The binder covers a patch of strands and loops on a DUF3168 domain-containing protein from Tsukamurella, where several arginines lie among exposed nonpolar side chains. Every structure and binding effect described here is a computer prediction, not a measurement.

Target sequence: MTVRVQVDPMPAMRDWLRANMPAAGWVRATLPTDWTPKAAAGVILSDDGGPAEYPIRTTHTVRITAWGGDKTTVRDLAAEAAGRLVDGRPPGIVHTSKRASAVLDARDQGTGAYLASVLITSQARMKDL

Starting minibinder: SLKKIIKSMAEKMDEFIDAADDLMPELLELFGGDDDLAMKMINLLSKVIIVAKKDPKKAVELVEKLSPENRKKFLKFLKKVQKKVQ

Backbone model:
Amino acid sequence: MTVRVQVDPMPAMRDWLRANMPAAGWVRATLPTDWTPKAAAGVILSDDGGPAEYPIRTTHTVRITAWGGDKTTVRDLAAEAAGRLVDGRPPGIVHTSKRASAVLDARDQGTGAYLASVLITSQARMKDL
Amino acid sequence: SLKKIIKSMAEKMDEFIDAADDLMPELLELFGGDDDLAMKMINLLSKVIIVAKKDPKKAVELVEKLSPENRKKFLKFLKKVQKKVQ
């Protein structure tokens, strides 16, 4: 019997999405340095948290946020990212629920960018320490 | 038998967790495209594994409460997990 610990799923999910979604100009935790709406559109994956069930798995609400220069672009990016993650199985992800939010769009006042977001739920395996 | 699987689960908990996680696509396939039911079965599996060590009789009861159809599918999955652990 070994100590089982949580694993942050976000780096693996971002790496996987980046490799599997060429339409995204970037996939990151935060905006690129000096990004503006005229730069390449991309996707932020954020971990909104959830419960840990030791020693088995953690559950995560993952927020997908597309940033770009127009509404259609960001809505399409968010929808594609969600679809790929729901259908895919990034390393360390046990399951992603087919129950996702609908696409919600917004404007970022600071940059003037268009945003679109989707929430998905993913379960990540733990590891031996 | 189910009692044998539960006993093995109690003795090799970490191995069962890892094997079940590796075989999760098969669990999802066994319960079709019903994501709600599949999620219920994933949660039941977790509960059975946790309970197996403290109260194996209760773990058996959790599985036996399933409908006959769901119980057959769940048992088929547990046998696959046990085989992978061996």
């Amino acid at each position: 019997m070994t100590v089982r610990v949580q694993v942050d799923p976000m780096p693996a999910m971002r790496d996987w999405l980046r490799a599997n979604m060429p339409a995204a100009g970037w996939v990151r935790a935060t905006l690129p340095t000096d990004w503006t709406p005229k730069a390449a559109a991309g996707v932020i994956l954020s971990d909104d948290g959830g419960p840990a069930e030791y020693p088995i798995r953690t559950t995560h609400t993952v927020r997908i946020t597309a940033w770009g220069g127009d509404k259609t672009t960001v809505r399409d990016l968010a929808a594609e990212a969600a679809g790929r993650l729901v259908d895919g199985r990034p390393p360390g992800i046990v399951h992603t629920s087919k129950r996702a939010s609908a696409v919600l769009d917004a404007r970022d006042q600071g940059t003037g960018a268009y945003l679109a977001s989707v929430l998905i739920t993913s379960q990540a395996r733990m590891k031996d320490l | 038998s189910l009692k044998k699987i539960i006993k093995s689960m109690a003795e090799k908990m970490d191995e069962f967790i890892d094997a079940a996680d590796d075989l999760m696509p098969e669990l999802l396939e066994l319960f079709g495209g019903d994501d709600d039911l599949a999620m219920k079965m994933i949660n039941l599996l977790s509960k059975v594994i946790i309970v197996a060590k403290k109260d194996p009789k209760k773990a058996v009861e959790l599985v036996e409460k399933l409908s006959p159809e769901n119980r057959k599918k769940f048992l088929k999955f547990l046998k696959k997990v046990q085989k992978k652990v061996q």

The 86-residue binder meets this patch with helices 2 and 3. Each candidate is made from, and compared with, the best design so far, called the working design.

## Candidate 1

Q: What does D18G+P25A+M39L do to the starting design?

A: It brings a large predicted loss. On helix 2, binder D18 originally forms salt bridges with target R4 and R125, and P25 touches target R89. On helix 3, M39 rests on target H95. The candidate cannot be placed reliably on the target, and no single substitution can be blamed.

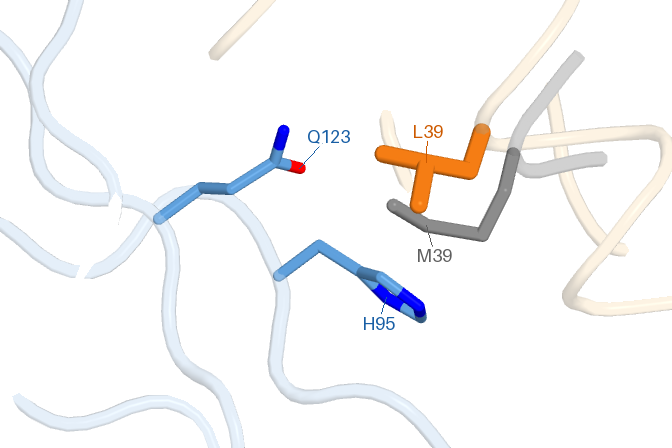
M39L near target H95 and Q123, with the candidate overlaid on the earlier pose, the old side chain gray, the new one orange and target residues blue. Throughout, dashed lines are the polar contacts of just the one model drawn; the description keeps to bonds found in a majority of the models.

## Candidate 2

Q: How does E26D+I42L+I50V fare?

A: The result is a predicted gain, and all three substitutions enter the working design. On helix 3, position 42 moves from target H95 to R57, while position 50 keeps target I56 and trades E53 for P55. Binder position 26 has no lasting contact either way. The reshaped nonpolar side chains may fit better, though their effects cannot be separated.

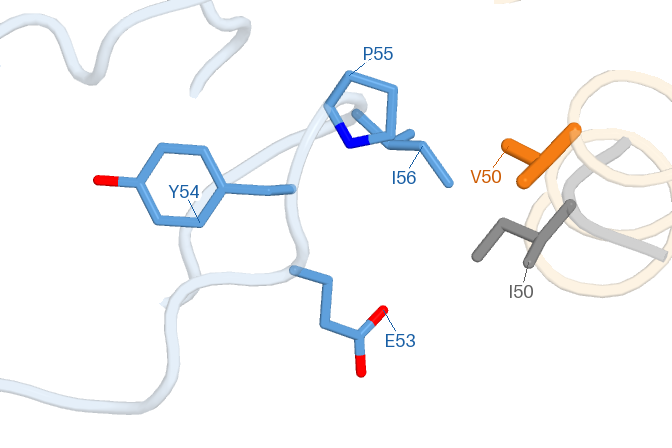
I50V beside target E53, Y54, P55 and I56.

## Candidate 3

Q: What follows from D21P+L28Y+L42F?

A: A large predicted loss follows. Binder Y28 reaches target H95 and F42 adds target I56, but position 21 gives up its salt bridge to target R57 and its backbone hydrogen bond to R89. Proline may also strain helix 2, since it lacks the backbone NH that a helix uses.

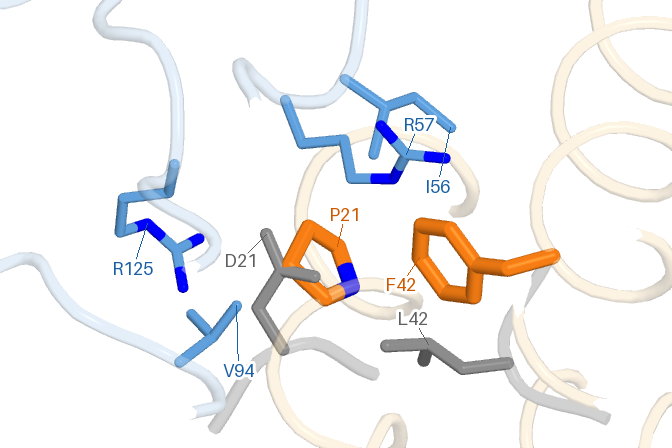
D21P+L42F with target I56, R57, V94 and R125.

## Candidate 4

Q: What happens when D35E lengthens an acid on helix 3?

A: There is a predicted loss. Binder E35 still touches target H95 and K98, but its hydrogen bond to H95 gives way to one with target S97. With charge unchanged, the shorter aspartate probably has the more suitable reach.

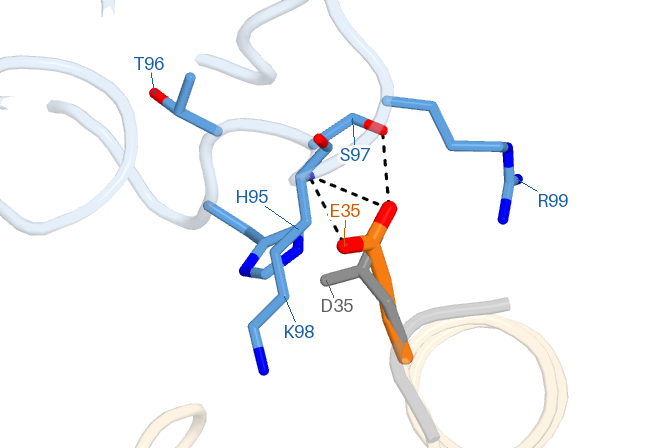
D35E alongside target H95, S97 and K98.

## Candidate 5

Q: D14N+D21N turns two helix 2 acids into amides; with what effect?

A: The pair yields a predicted gain and is carried forward. Binder N14 lies against target R4 and no longer puts a negative charge near target D128. Binder N21 exchanges the salt bridge with target R57 for hydrogen bonds to R57 and the I56 backbone. Relief of repulsion is a plausible reason, but this candidate alone cannot assign credit.

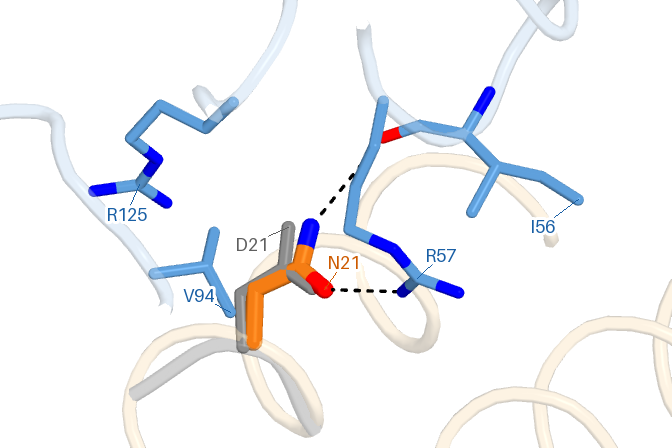
D21N among target I56, R57, V94 and R125.

## Candidate 6

Q: Where does I17Q+N21L lead?

A: It leads to a large predicted loss. Binder Q17 keeps isoleucine's contacts with target P55 and I56, but offers those nonpolar residues a polar group. Binder L21 cannot make asparagine's hydrogen bonds to target I56 and R57. Either mismatch could contribute.

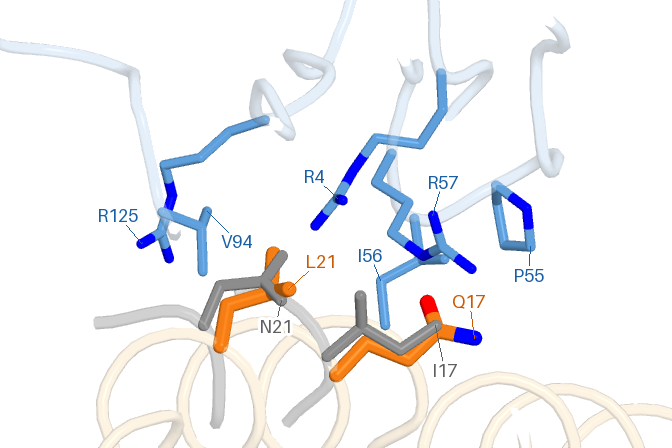
I17Q+N21L with target P55, I56, R57 and V94.

## Candidate 7

Q: How does M24L+P25N+N43K compare with the working design?

A: It shows a large predicted loss. Binder L24 retains target V94 and H95, but N25 only grazes target R89, where proline sat closely. On helix 3, K43 forfeits asparagine's hydrogen bond to target R57 and may repel that arginine. Binder N21 also lets go of R57.

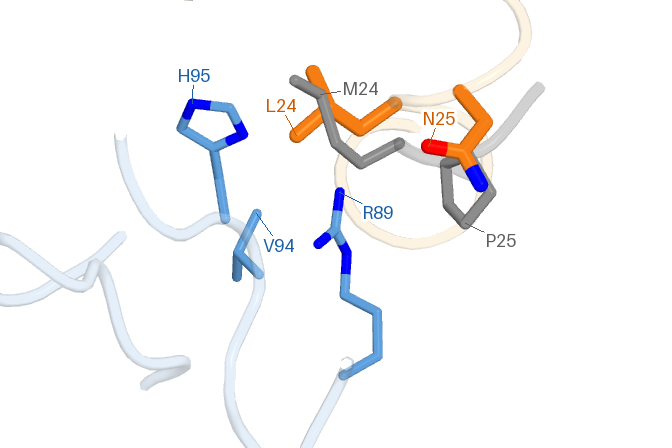
M24L+P25N near target R89, V94 and H95.

## Candidate 8

Q: What comes of N21R+M39Q?

A: The predicted loss is large, and no dependable binding arrangement emerges. In the working design, N21 hydrogen-bonds to target R57, and M39 lies against target R57, H95 and Q123. A positive charge beside R57 could be unwelcome, as could a polar replacement for methionine.

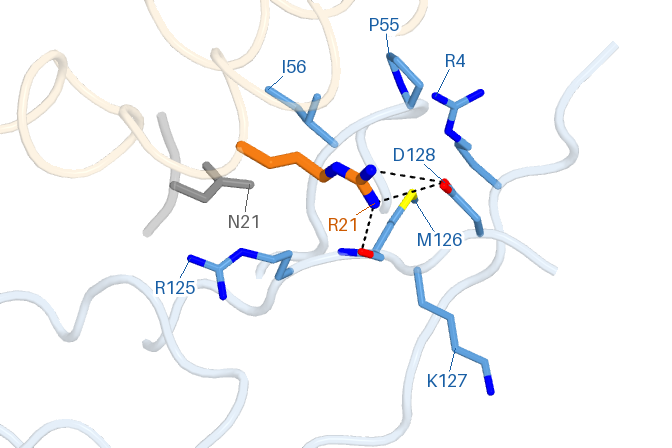
N21R with target R4, P55, I56, R125 and D128.

## Candidate 9

Q: What do two aromatic rings on helix 2, N21W+D22Y, produce?

A: They produce a large predicted loss. Binder W21 touches target I56, V94 and R125 but makes no hydrogen bond to R57. Binder Y22 finds no regular partner, whereas D22 pairs with target R125. The added bulk seems a poor exchange for these polar contacts.

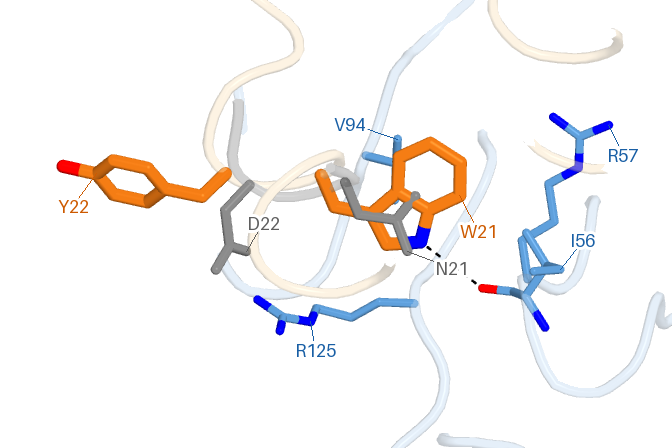
N21W+D22Y beside target I56, R57, V94 and R125.

## Candidate 10

Q: What is the effect of D18L alone?

A: This substitution causes a large predicted loss. Leucine cannot replace binder D18's salt bridge to target R4, and the binder's placement becomes uncertain. As no other residue changes, the result points to aspartate itself, probably because a short acid suits this arginine-rich spot.

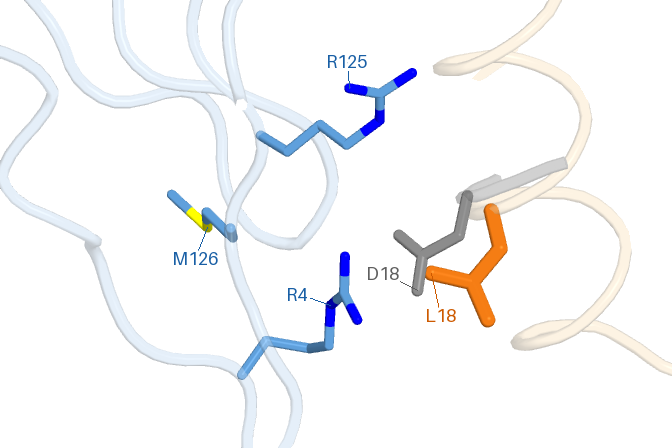
D18L near target R4, R125 and M126.

## Candidate 11

Q: How does M13W+D18Q+D35T turn out?

A: It ends in a large predicted loss, with no trustworthy model of the complex. Beforehand, binder M13 only brushes target P55, D18 pairs with target R4, and D35 hydrogen-bonds to target H95 and the K98 backbone. Removing both acids is a likely cause, though tryptophan may share the blame.

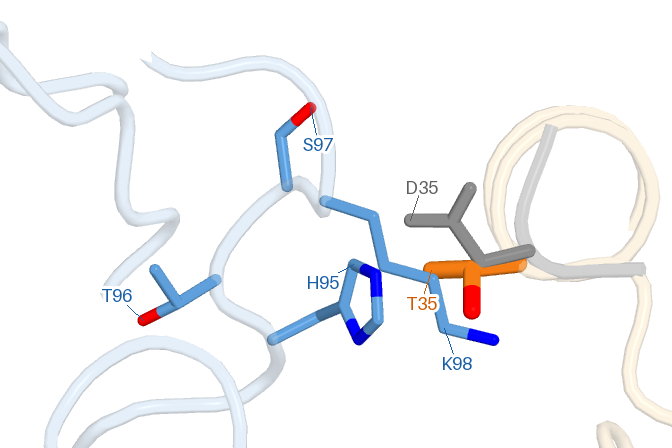
D35T by target H95, T96, S97 and K98, with the candidate overlaid on the earlier pose.

## Candidate 12

Q: And D18E+G33N?

A: Together they give a large predicted loss. Binder E18 forms salt bridges with target R125 as well as R4, and loop residue N33 keeps glycine's backbone hydrogen bond to target K98. Binder N21 loses its bonds to target I56 and R57, but the contacts do not clearly explain so large an effect.

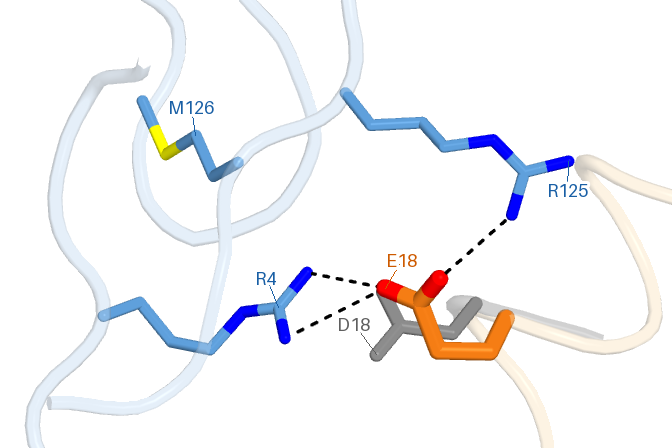
D18E with target R4, R125 and M126.

## Candidate 13

Q: What does the added bulk of I17F+S46T bring?

A: A large loss is predicted. Binder F17 still meets target P55 and I56, while T46 on helix 3 stays against I56 but lacks serine's hydrogen bond to target R57. That missing bond, or crowding by either side chain, may be responsible.

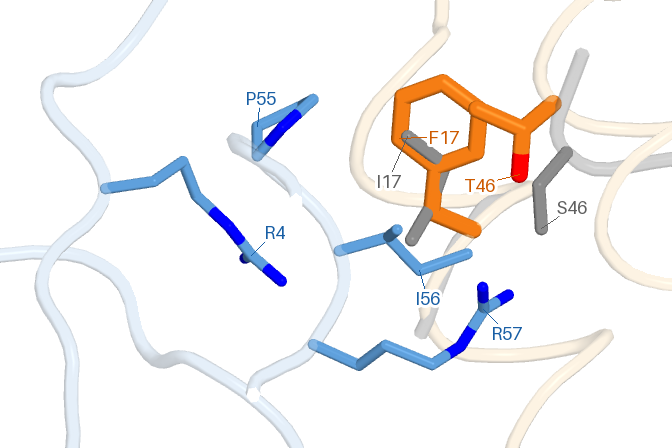
I17F+S46T near target R4, P55, I56 and R57.

## Candidate 14

Q: How does the design respond to L42Y?

A: The prediction is essentially unchanged, so L42 stays. Binder Y42 keeps target R57 and adds V94, while binder N21 loses its hydrogen bonds to target I56 and R57. The changes may cancel, or those bonds may be worth little.

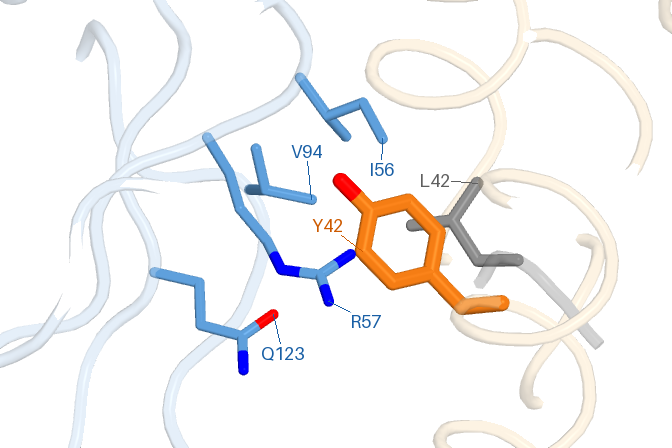
L42Y among target I56, R57, V94 and Q123.

## Candidate 15

Q: What results from N14D+M24L?

A: The outcome is a large predicted loss. Binder D14 gains a salt bridge to target R4 and hydrogen bonds to T2, while position 24 trades target H95 for I56. The binder shifts, parting its I17 from target I56 and bringing its D18 near the like charge of target D128. The new local bonds apparently come at the expense of overall fit.

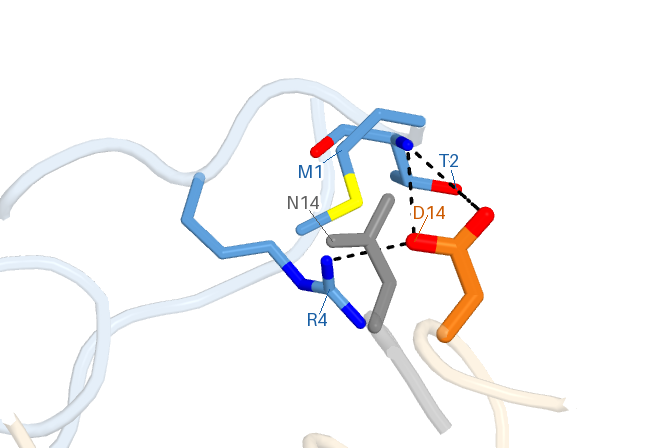
N14D with target M1, T2 and R4, the earlier binder overlaid on the new pose.

## Candidate 16

Q: What about N14D+I17K+N21I, all on helix 2?

A: This combination carries a large predicted loss and leaves the binding geometry unresolved. It puts charges where binder N14 touches target R4 and where I17 touches target P55 and I56, and it removes the amide that bonds to target R57. Any of the three could matter.

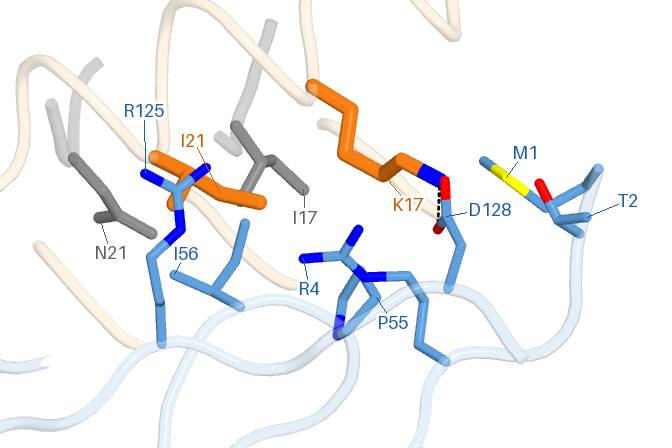
I17K+N21I with target R4, P55, I56 and R125.

## Candidate 17

Q: What happens when N21D restores the original aspartate?

A: A predicted gain makes this the working design. Binder D21 gives up the amide's hydrogen bonds and recovers the salt bridge to target R57 and the backbone bond to R89. Binder N14 also gains hydrogen bonds to target D128 and the T2 backbone. This sequence differs from candidate 2 only by D14N, which suggests that D14N drives the gain in candidate 5.

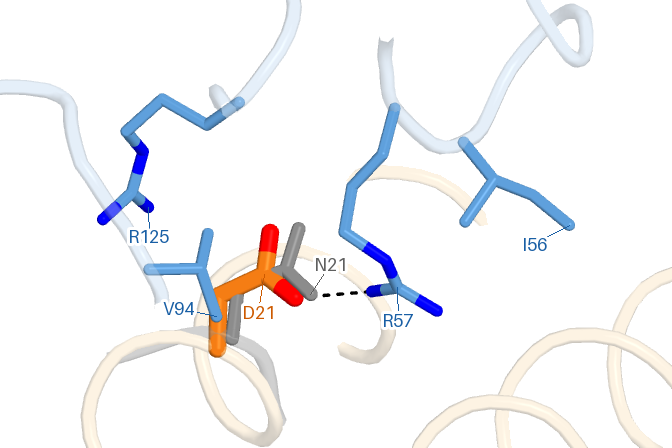
N21D beside target I56, R57, V94 and R125.

## Candidate 18

Q: S46N swaps one polar side chain for another; how does it fare?

A: It registers a predicted loss. Like serine, binder N46 touches target I56 and hydrogen-bonds to R57. However, binder D21 loses its salt bridge to that arginine, and M39 loses contact with it too. The longer side chain may disturb how R57 sits among its partners.

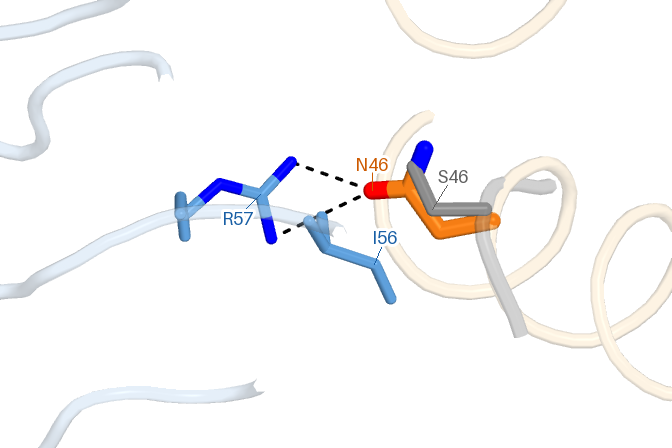
S46N next to target I56 and R57.

## The resulting design

Candidate 17 is the best overall, a large predicted gain over the start, and carries D14N+E26D+I42L+I50V.

Final sequence: SLKKIIKSMAEKMNEFIDAADDLMPDLLELFGGDDDLAMKMLNLLSKVIVVAKKDPKKAVELVEKLSPENRKKFLKFLKKVQKKVQ

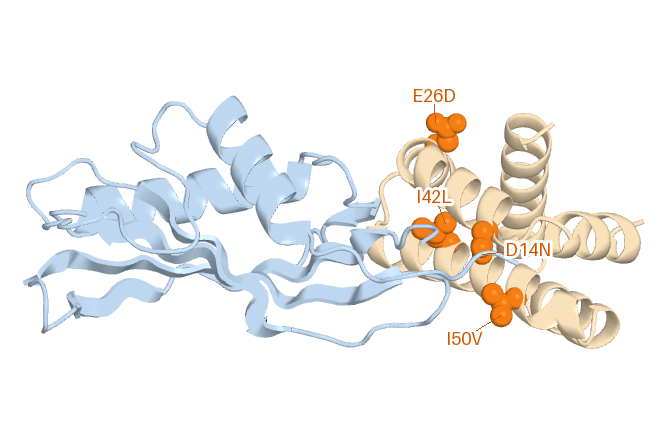
The whole final complex, with the target pale blue, the binder pale orange and side chains that differ from the start as orange spheres.

The predictions favor a binder that meets this target's arginines with acids: D18 for target R4 and R125, D21 for R57, and D22 for R125. Single substitutions support D18 and D21, while D22 is changed only in combination. Position 14, near the target's acidic D128, does better with neutral asparagine. On helix 3, short polar side chains are preferred, with D35 at target H95 and K98, and S46 at target R57.

Nonpolar contacts complete the modelled interface: binder I17 and V50 on target I56, and binder M24 and M39 around target H95. Binder position 42 accepts leucine or tyrosine about equally.

The predictions argue against a nonpolar residue at binder position 18 and against longer side chains at 35 or 46. Less firmly, because the substitutions come in groups, they also discourage proline, arginine or hydrophobic residues at 21, polar or aromatic residues at 17, and replacing the methionine at 24 or 39.